Student: Which surface does this minibinder cover? The target is hypoxanthine phosphoribosyltransferase from Bdellovibrionota.

Target sequence: MSVLKYFLFLEEIVMINEEVVMNDIYKFPSDFVSAQFVKYIEQSEIENITKSLAATLNERYKGEELVIIGALKGSLLFLSDLLKHLQNIKVYVDFVHLNSVGRDKESHGTITLNKDIKTNVMGKNVLIVEEIVDTGRALHFLKSRIQQSSPRSVELLTLFDKPYKRVVPLKPDYIGKQIDDQFIIGYGLDLEEYGRNISDIYYLKYPN

Starting binder: SEEMERLEKIIRRKMSEYIRAIFRQIRLFREARRNGATPEIRREIERLKRLAARLLPEMYAILAEMARLEQ

Folding the sequences together gives this model.
């Protein structure tokens, strides 16, 4: 990869930023997005992974009650599809919405709850569902919080995992697919809400 | 080289953060135009401007080092 191509790419982005700063009102740079995001994982692969995860859960929790907690907003599509494949489990569904307010240069930030669960998890099996885990900070926080309510068990399931980015001692119990360190959108993942409703996963292609 | 690959991972991560900051500012400006600028929106825009201003020299420094290694 030529360093010049990285420099030219950065200069294009800087020009976009200067327009945003100067005008207070800026049109969405749709040409940049359309040109730079490339298909990565198709819906059919996601569906096959989801069915496999569900089969594992159906065996693990056969005949039991299970409280499934989805992490909003990114897990919405994945959780919906996962639920359709669960069999012979008494499923209760709840959601959390976590927010990370961090310092700019550090990988560490404050986790806050925008929405917590209302379901009583005392004595219950709990499964926390995410679409992706990278640093693991949000899941680590959430697992610790739920454990304080004396559940029977707490397990973690993620569709995608980026273990190289982990900064806490967290290992998901169920992993759909380990992926490279890519900037991805689609299937609930977003760039400032763009791309959440795309069925496939796309990644940001940097200059070659 | 392994050092070049390391620097590429860092520059890509910082560029991603920079891009996200730009897009968040665009979304917040649109929200402010539609619904009025709240104090929370104003504070977040200012935070994002400071973040972008900090990331920029960091990215140029990394590109300069990558250029030195490329010769």
């Amino acid at each position: 990869m030529s360093v010049l191509k990285y420099f030219l790419f950065l200069e294009e982005i800087v020009m976009i930023n200067e327009e945003v700063v100067m005008n207070d009102i800026y049109k969405f740079p749709s040409d940049f997005v359309s040109a730079q995001f490339v298909k990565y994982i198709e819906q059919s692969e996601i569906e096959n992974i989801t069915k496999s995860l569900a089969a594992t859960l159906n065996e693990r929790y056969k005949g039991e009650e299970l409280v499934i907690i989805g992490a909003l907003k990114g897990s919405l599509l994945f959780l919906s599809d996962l639920l359709k494949h669960l069999q012979n489990i008494k499923v209760y569904v709840d959601f959390v919405h976590l927010n990370s307010v961090g310092r700019d240069k550090e990988s560490h930030g404050t986790i806050t709850l925008n929405k917590d669960i209302k379901t009583n998890v005392m004595g219950k099996n709990v499964l926390i569902v995410e679409e992706i885990v990278d640093t693991g900070r949000a899941l680590h926080f959430l697992k610790s919080r739920i454990q304080q309510s004396s559940p029977r068990s707490v397990e973690l399931l993620t569709l995608f995992d980026k273990p190289y980015k982990r900064v806490v001692p967290l290992k998901p119990d169920y992993i759909g697919k380990q992926i490279d360190d890519q900037f991805i959108i689609g299937y609930g993942l977003d760039l400032e809400e763009y791309g959440r409703n795309i069925s496939d996963i796309y990644y940001l292609k940097y200059p070659n | 080289s392994e050092e070049m690959e390391r620097l590429e991972k860092i520059i890509r991560r910082k560029m991603s953060e920079y891009i996200r900051a730009i897009f968040r500012q665009i979304r917040l400006f649109r929200e402010a135009r539609r619904n009025g600028a709240t104090p929370e929106i104003r504070r977040e825009i200012e935070r994002l401007k400071r973040l972008a201003a900090r990331l920029l020299p960091e990215m140029y420094a990394i590109l300069a080092e990558m250029a030195r290694l490329e010769q």

Tutor: Its two helices cover a largely hydrophobic stretch near the target's N-terminus, including Tyr6, Leu10, Ile13 and Phe28, and reach loops bearing Phe183, Glu192 and Tyr206. All structures and effects on binding here come from computation, not experiment. Each step is compared with the reference, the best design so far.

Student: What does R12W+E17K+L51Y do?

Tutor: It ranks worse, with no reliable placement on the target. The binder's Arg12 had hydrogen-bonded to target Tyr6 and Tyr206, while Glu17 and Leu51 made little contact. Losing arginine is a plausible cause, but the mutations aren't separated.

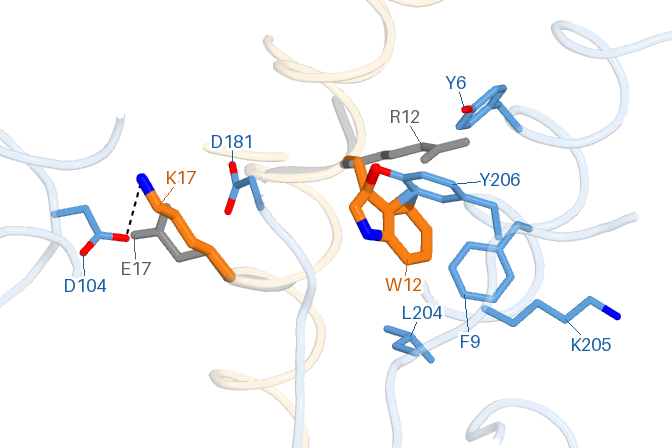
R12W and E17K near target Tyr6, Asp104 and Tyr206, with old side chains gray, new ones orange and target residues blue. The close-ups each come from a single predicted structure, whose polar contacts are dashed; only those that persist from model to model count as bonds in the text.

Student: And M66A?

Tutor: The modelled interface improves, making this the reference. Met66, on the binder's second helix, rested against target Val3 and Tyr6; alanine only grazes Met1 and Val3. The binder's Glu8 gains a hydrogen bond to Tyr6, so removing bulk may let that ring settle better.

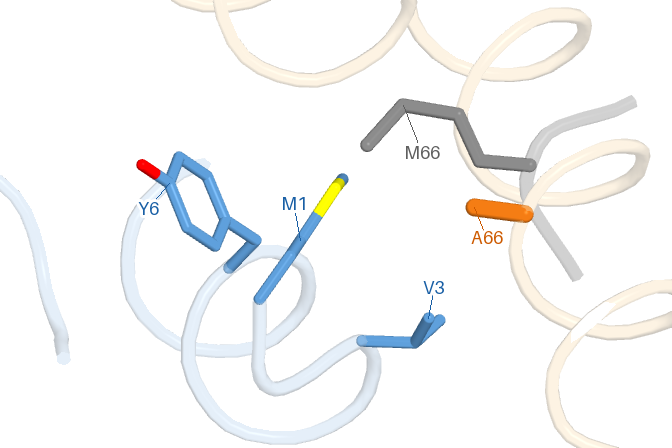
M66A beside target Met1, Val3 and Tyr6.

Student: How does M15K+Y60I+E70I fare?

Tutor: Far worse in the ranking, and its docking is uncertain. Binder Met15 sat among target Tyr6, Phe9, Leu10 and Tyr206, an unwelcoming place for a charge. The binder also gives up side chains that hydrogen-bonded, Tyr60 to target Glu11 and Glu70 to the Val3 backbone, so the blame may be shared.

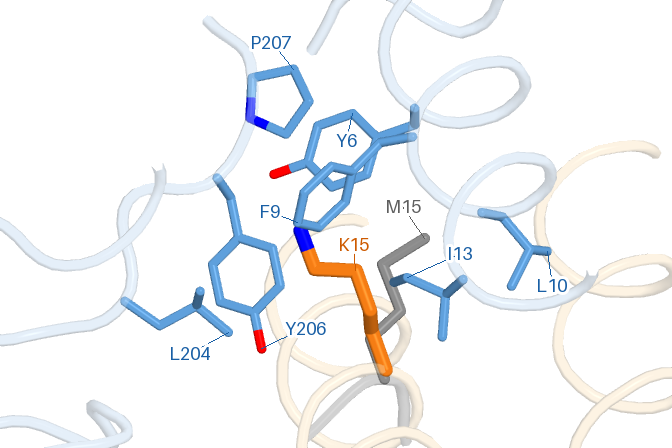
M15K, laid onto the earlier pose, among target Tyr6, Phe9, Leu10 and Tyr206.

Student: What about M15F alone?

Tutor: The modelled interaction gets much weaker, and no dependable pose emerges. Phenylalanine is hydrophobic too, so shape probably matters: flexible methionine can fit between the target's rings where a rigid ring may not.

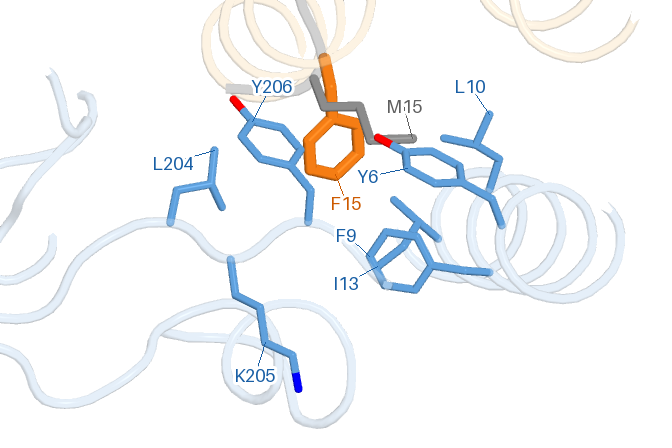
M15F among target Tyr6, Phe9, Leu10 and Tyr206.

Student: What comes of F23Q+M59F+E70L?

Tutor: The predicted effect is strongly negative, leaving the binder's position unresolved. Its Phe23 had nestled among target Phe28, Pro29, Phe32, Val33 and Leu191, which polar glutamine should suit poorly. But binder Met59 against target Leu10 and Glu70 against Val3 change too.

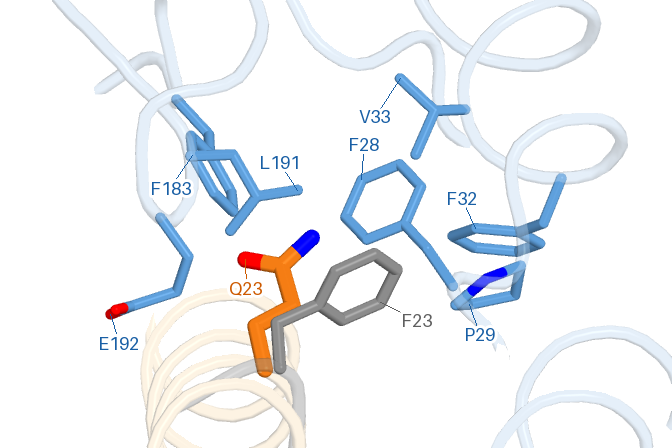
F23Q, laid onto the earlier pose, near target Phe28, Pro29, Phe32 and Leu191.

Student: And A67L?

Tutor: The modelled interface deteriorates sharply. Binder Ala67 only brushed target Val3; leucine reaches Val3, Phe183 and Leu191, while binder Ile19 loses Phe183. The binder appears to have shifted, so the new contacts may come at the expense of the earlier fit.

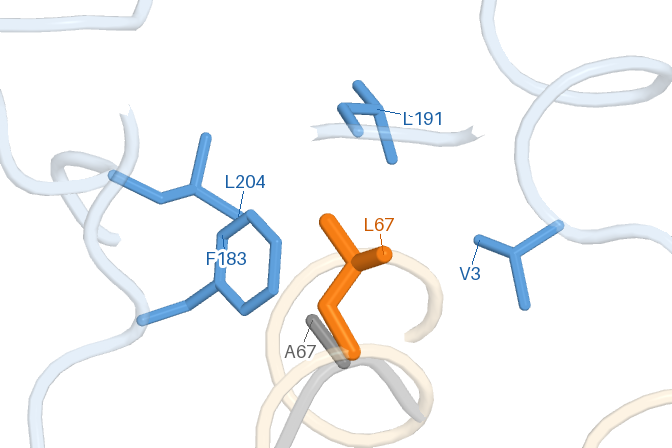
A67L near target Val3, Phe183 and Leu191, with the old binder laid onto the new pose.

Student: What happens with R24I?

Tutor: It ranks far worse. Binder Arg24 formed a salt bridge with target Glu192, whereas isoleucine finds no lasting partner. Binder Arg27 loses its bridge to Glu192 too, and nearby hydrophobic contacts rearrange. That charge pairing probably helps hold the first helix in place.

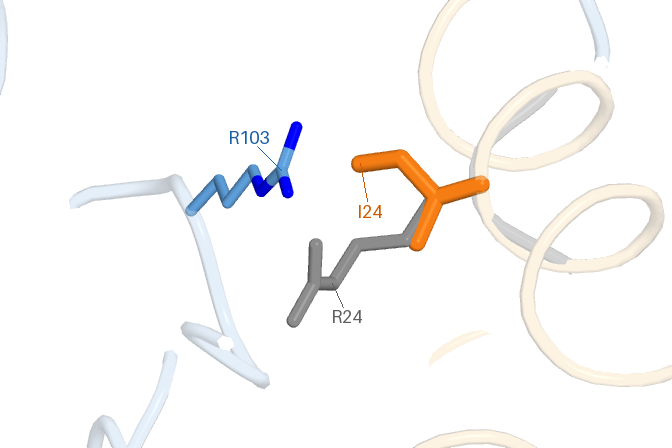
R24I with target Arg103, the old binder laid onto the new pose.

Student: How about R20P?

Tutor: The modelled interaction gets weaker. Proline keeps binder Arg20's contact with target Phe183 and adds Leu191, but loses the hydrogen bond to the Asp190 backbone. Binder Ser16 also loses Phe183 and its hydrogen bond to Tyr206, perhaps because proline distorts the helix.

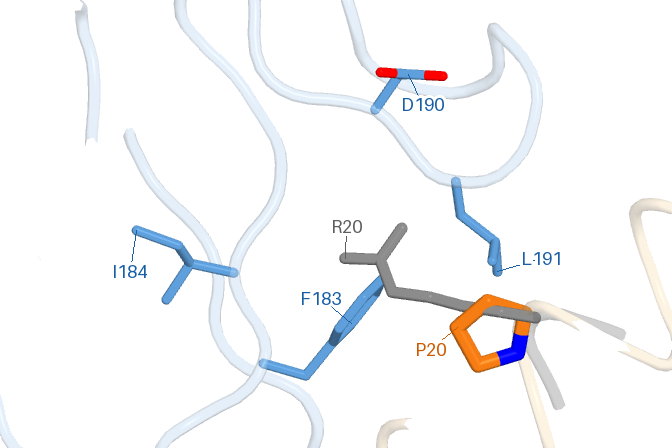
R20P near target Phe183, Asp190 and Leu191.

Student: What does I19F+R20M+A66L give?

Tutor: A strongly negative predicted effect, without a trustworthy pose. Binder Ile19 fitted between target Ile13, Phe32 and Phe183, where a ring may be too large. Methionine cannot make Arg20's side-chain hydrogen bond, and leucine restores bulk near target Val3. Any of these could contribute.

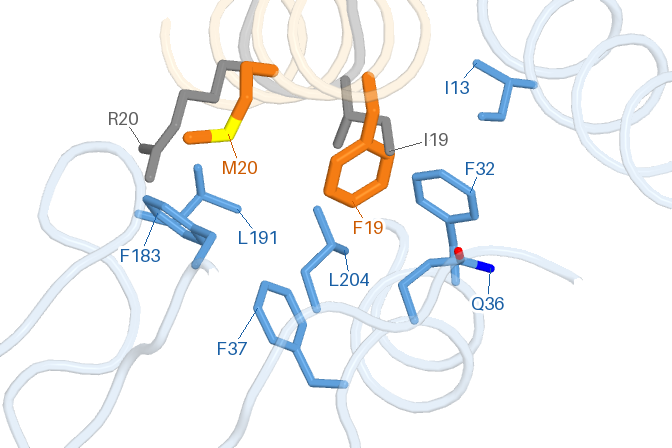
I19F and R20M near target Ile13, Phe32 and Phe183.

Student: And I19A by itself?

Tutor: This ranks far worse, with no convincing docking. Alanine probably leaves the space between target Ile13, Phe32 and Phe183 unfilled, suggesting that the site needs a hydrophobic side chain of roughly isoleucine's size.

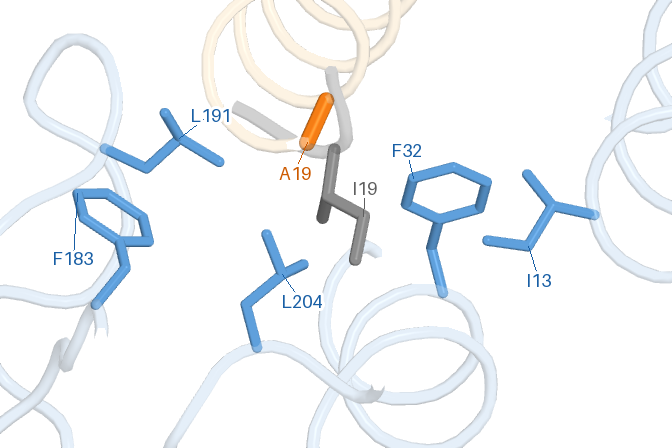
I19A near target Ile13, Phe32 and Phe183.

Student: What does F29W change?

Tutor: The modelled interface is about as good as before, and the reference stays. The binder's ring trades target Val20 for Tyr26, apparently an even exchange.

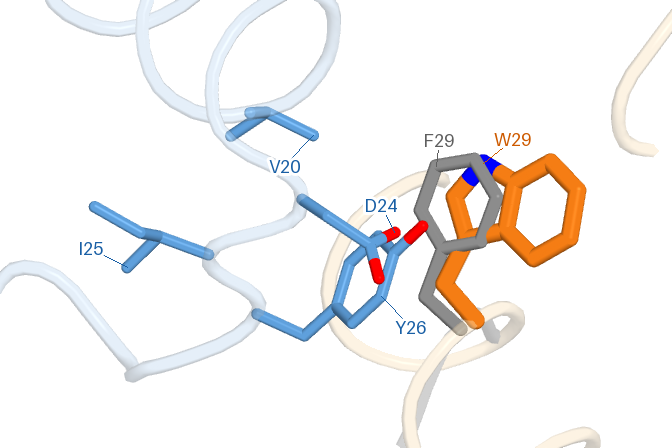
F29W near target Val20 and Tyr26.

Student: How does R12Y+F23T+F29Y do?

Tutor: The modelled interaction gets much weaker, and the binder cannot be placed reliably. Threonine is small and polar for the hydrophobic target patch around Phe28 that held binder Phe23. Still, Arg12 beside target Tyr6 and Phe29 beside Val20 are also replaced, so the cause stays open.

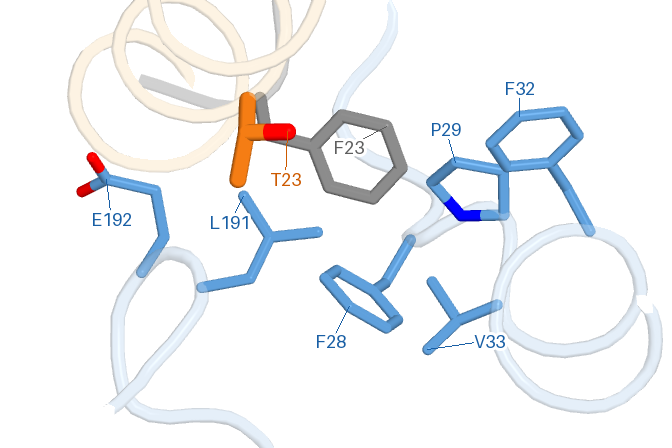
F23T, laid onto the earlier pose, near target Phe28, Pro29, Phe32 and Val33.

Student: And R30F?

Tutor: Its predicted effect is negative. Binder Arg30 hydrogen-bonded to the target's Tyr26 backbone and lay against Tyr26 and Phe28. Phenylalanine touches Ile25 instead, and binder Ile26 loses Tyr26. This loop seems to favor a long hydrogen-bond donor.

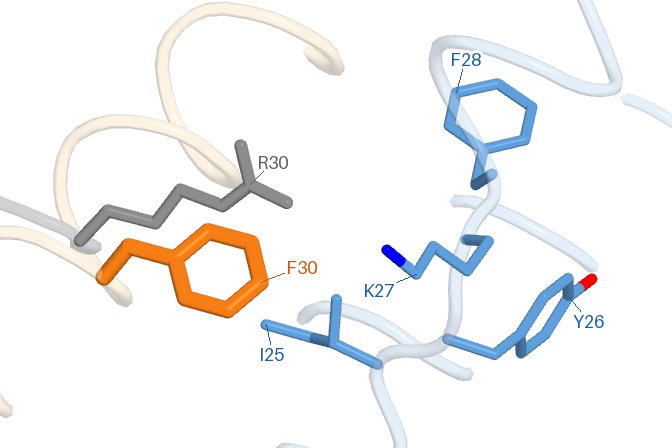
R30F beside target Ile25, Tyr26 and Phe28.

Student: What about I22N+I26W+R30E?

Tutor: The modelled interface deteriorates. Binder Asn22 keeps target Asn17 and adds Val21, but Trp26 loses target Tyr26, and Glu30 touches it without the backbone hydrogen bond. Binder Arg27's bridge to target Glu192 also goes. This fits a need for a donor at position 30 without isolating it.

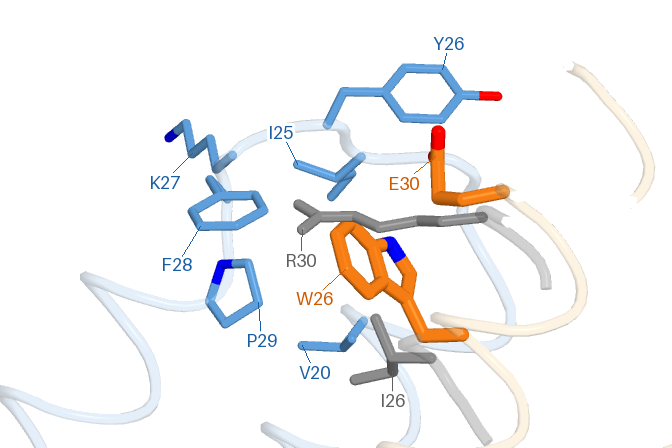
I26W and R30E near target Val20, Tyr26 and Pro29.

Student: What does S16E do?

Tutor: It ranks better and becomes the reference. The binder's glutamate keeps contact with target Phe183, but loses serine's hydrogen bond to Tyr206 and sits near the like-charged Asp181. Binder Arg47 gains a hydrogen bond to the target's Arg103 backbone. These contacts don't clearly explain the gain.

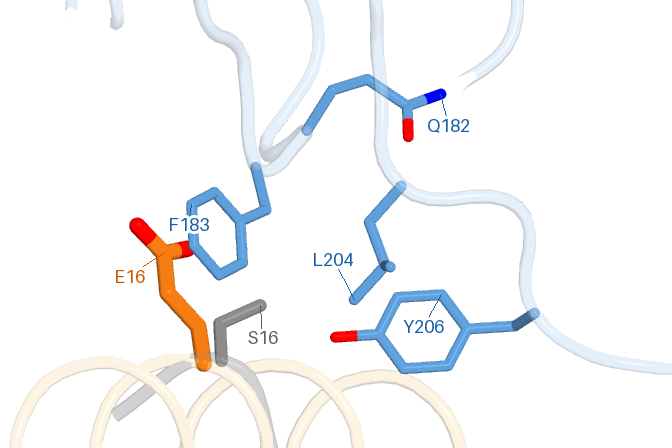
S16E near target Phe183, Leu204 and Tyr206.

Student: And R12K+E16Y+L56K?

Tutor: The modelled interaction gets stronger, so these mutations are kept. Binder Tyr16 lies against target Phe183, Leu191 and Leu204, removing the charge near Asp181. Binder Lys56 gives up target Leu10, keeps Val14 and forms a salt bridge with Glu18. Binder Lys12 loses the hydrogen bond to target Tyr6 but touches it and keeps the backbone hydrogen bond to Tyr206. Added hydrophobic contact and better charge matching could both help, though no mutation is isolated.

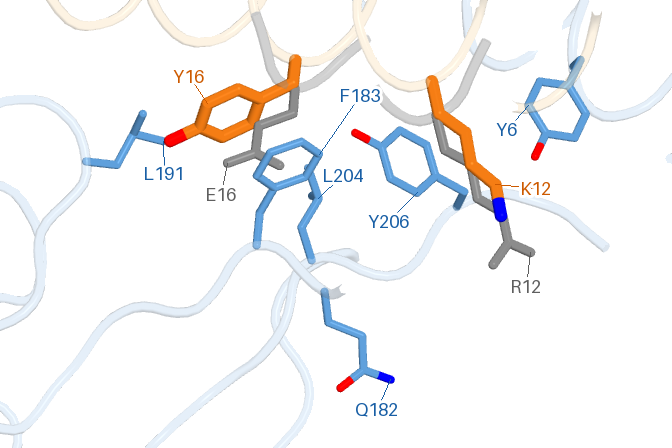
E16Y and R12K near target Tyr6, Phe183, Leu191, Leu204 and Tyr206.

Student: Which design is best overall?

Tutor: That one, carrying R12K+S16Y+L56K+M66A relative to the start. It ranks far better than the starting binder, with a confidently predicted interface.

Final binder: SEEMERLEKIIKRKMYEYIRAIFRQIRLFREARRNGATPEIRREIERLKRLAARLKPEMYAILAEAARLEQ

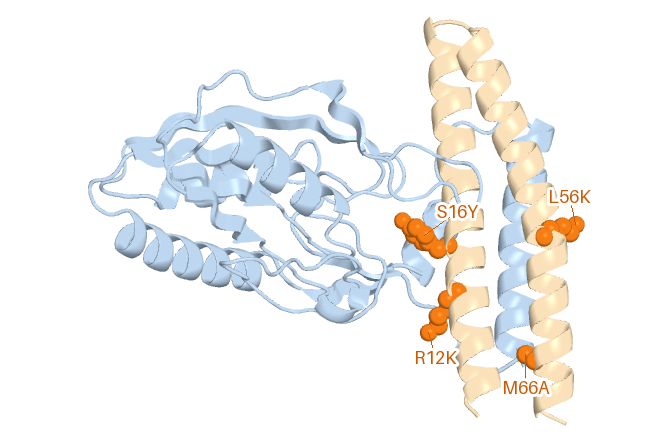
The final complex, target pale blue and binder pale orange, with side chains that differ from the start as orange spheres.

Student: So what does this target want from a binder?

Tutor: The predictions favor a closely fitted hydrophobic face on the binder's first helix: flexible Met15 against target Tyr6, Phe9 and Leu10, medium-sized Ile19 against Ile13 and Phe32, and probably aromatic Phe23 against Phe28 and Pro29, though it never changes alone. Around that face, they favor arginines at binder positions 24 and 27 for target Glu192, and at 30 for the Tyr26 backbone. Binder Tyr16 on the target's Phe183 patch, Lys56 opposite Glu18 and Lys12 beside Tyr206 are supported only as a group. Position 29 accepts either phenylalanine or tryptophan.

They favor keeping binder positions 66 and 67 small near the target's N-terminus, and avoiding phenylalanine at 15, alanine at 19, proline at 20 and hydrophobic replacements for Arg24 or Arg30.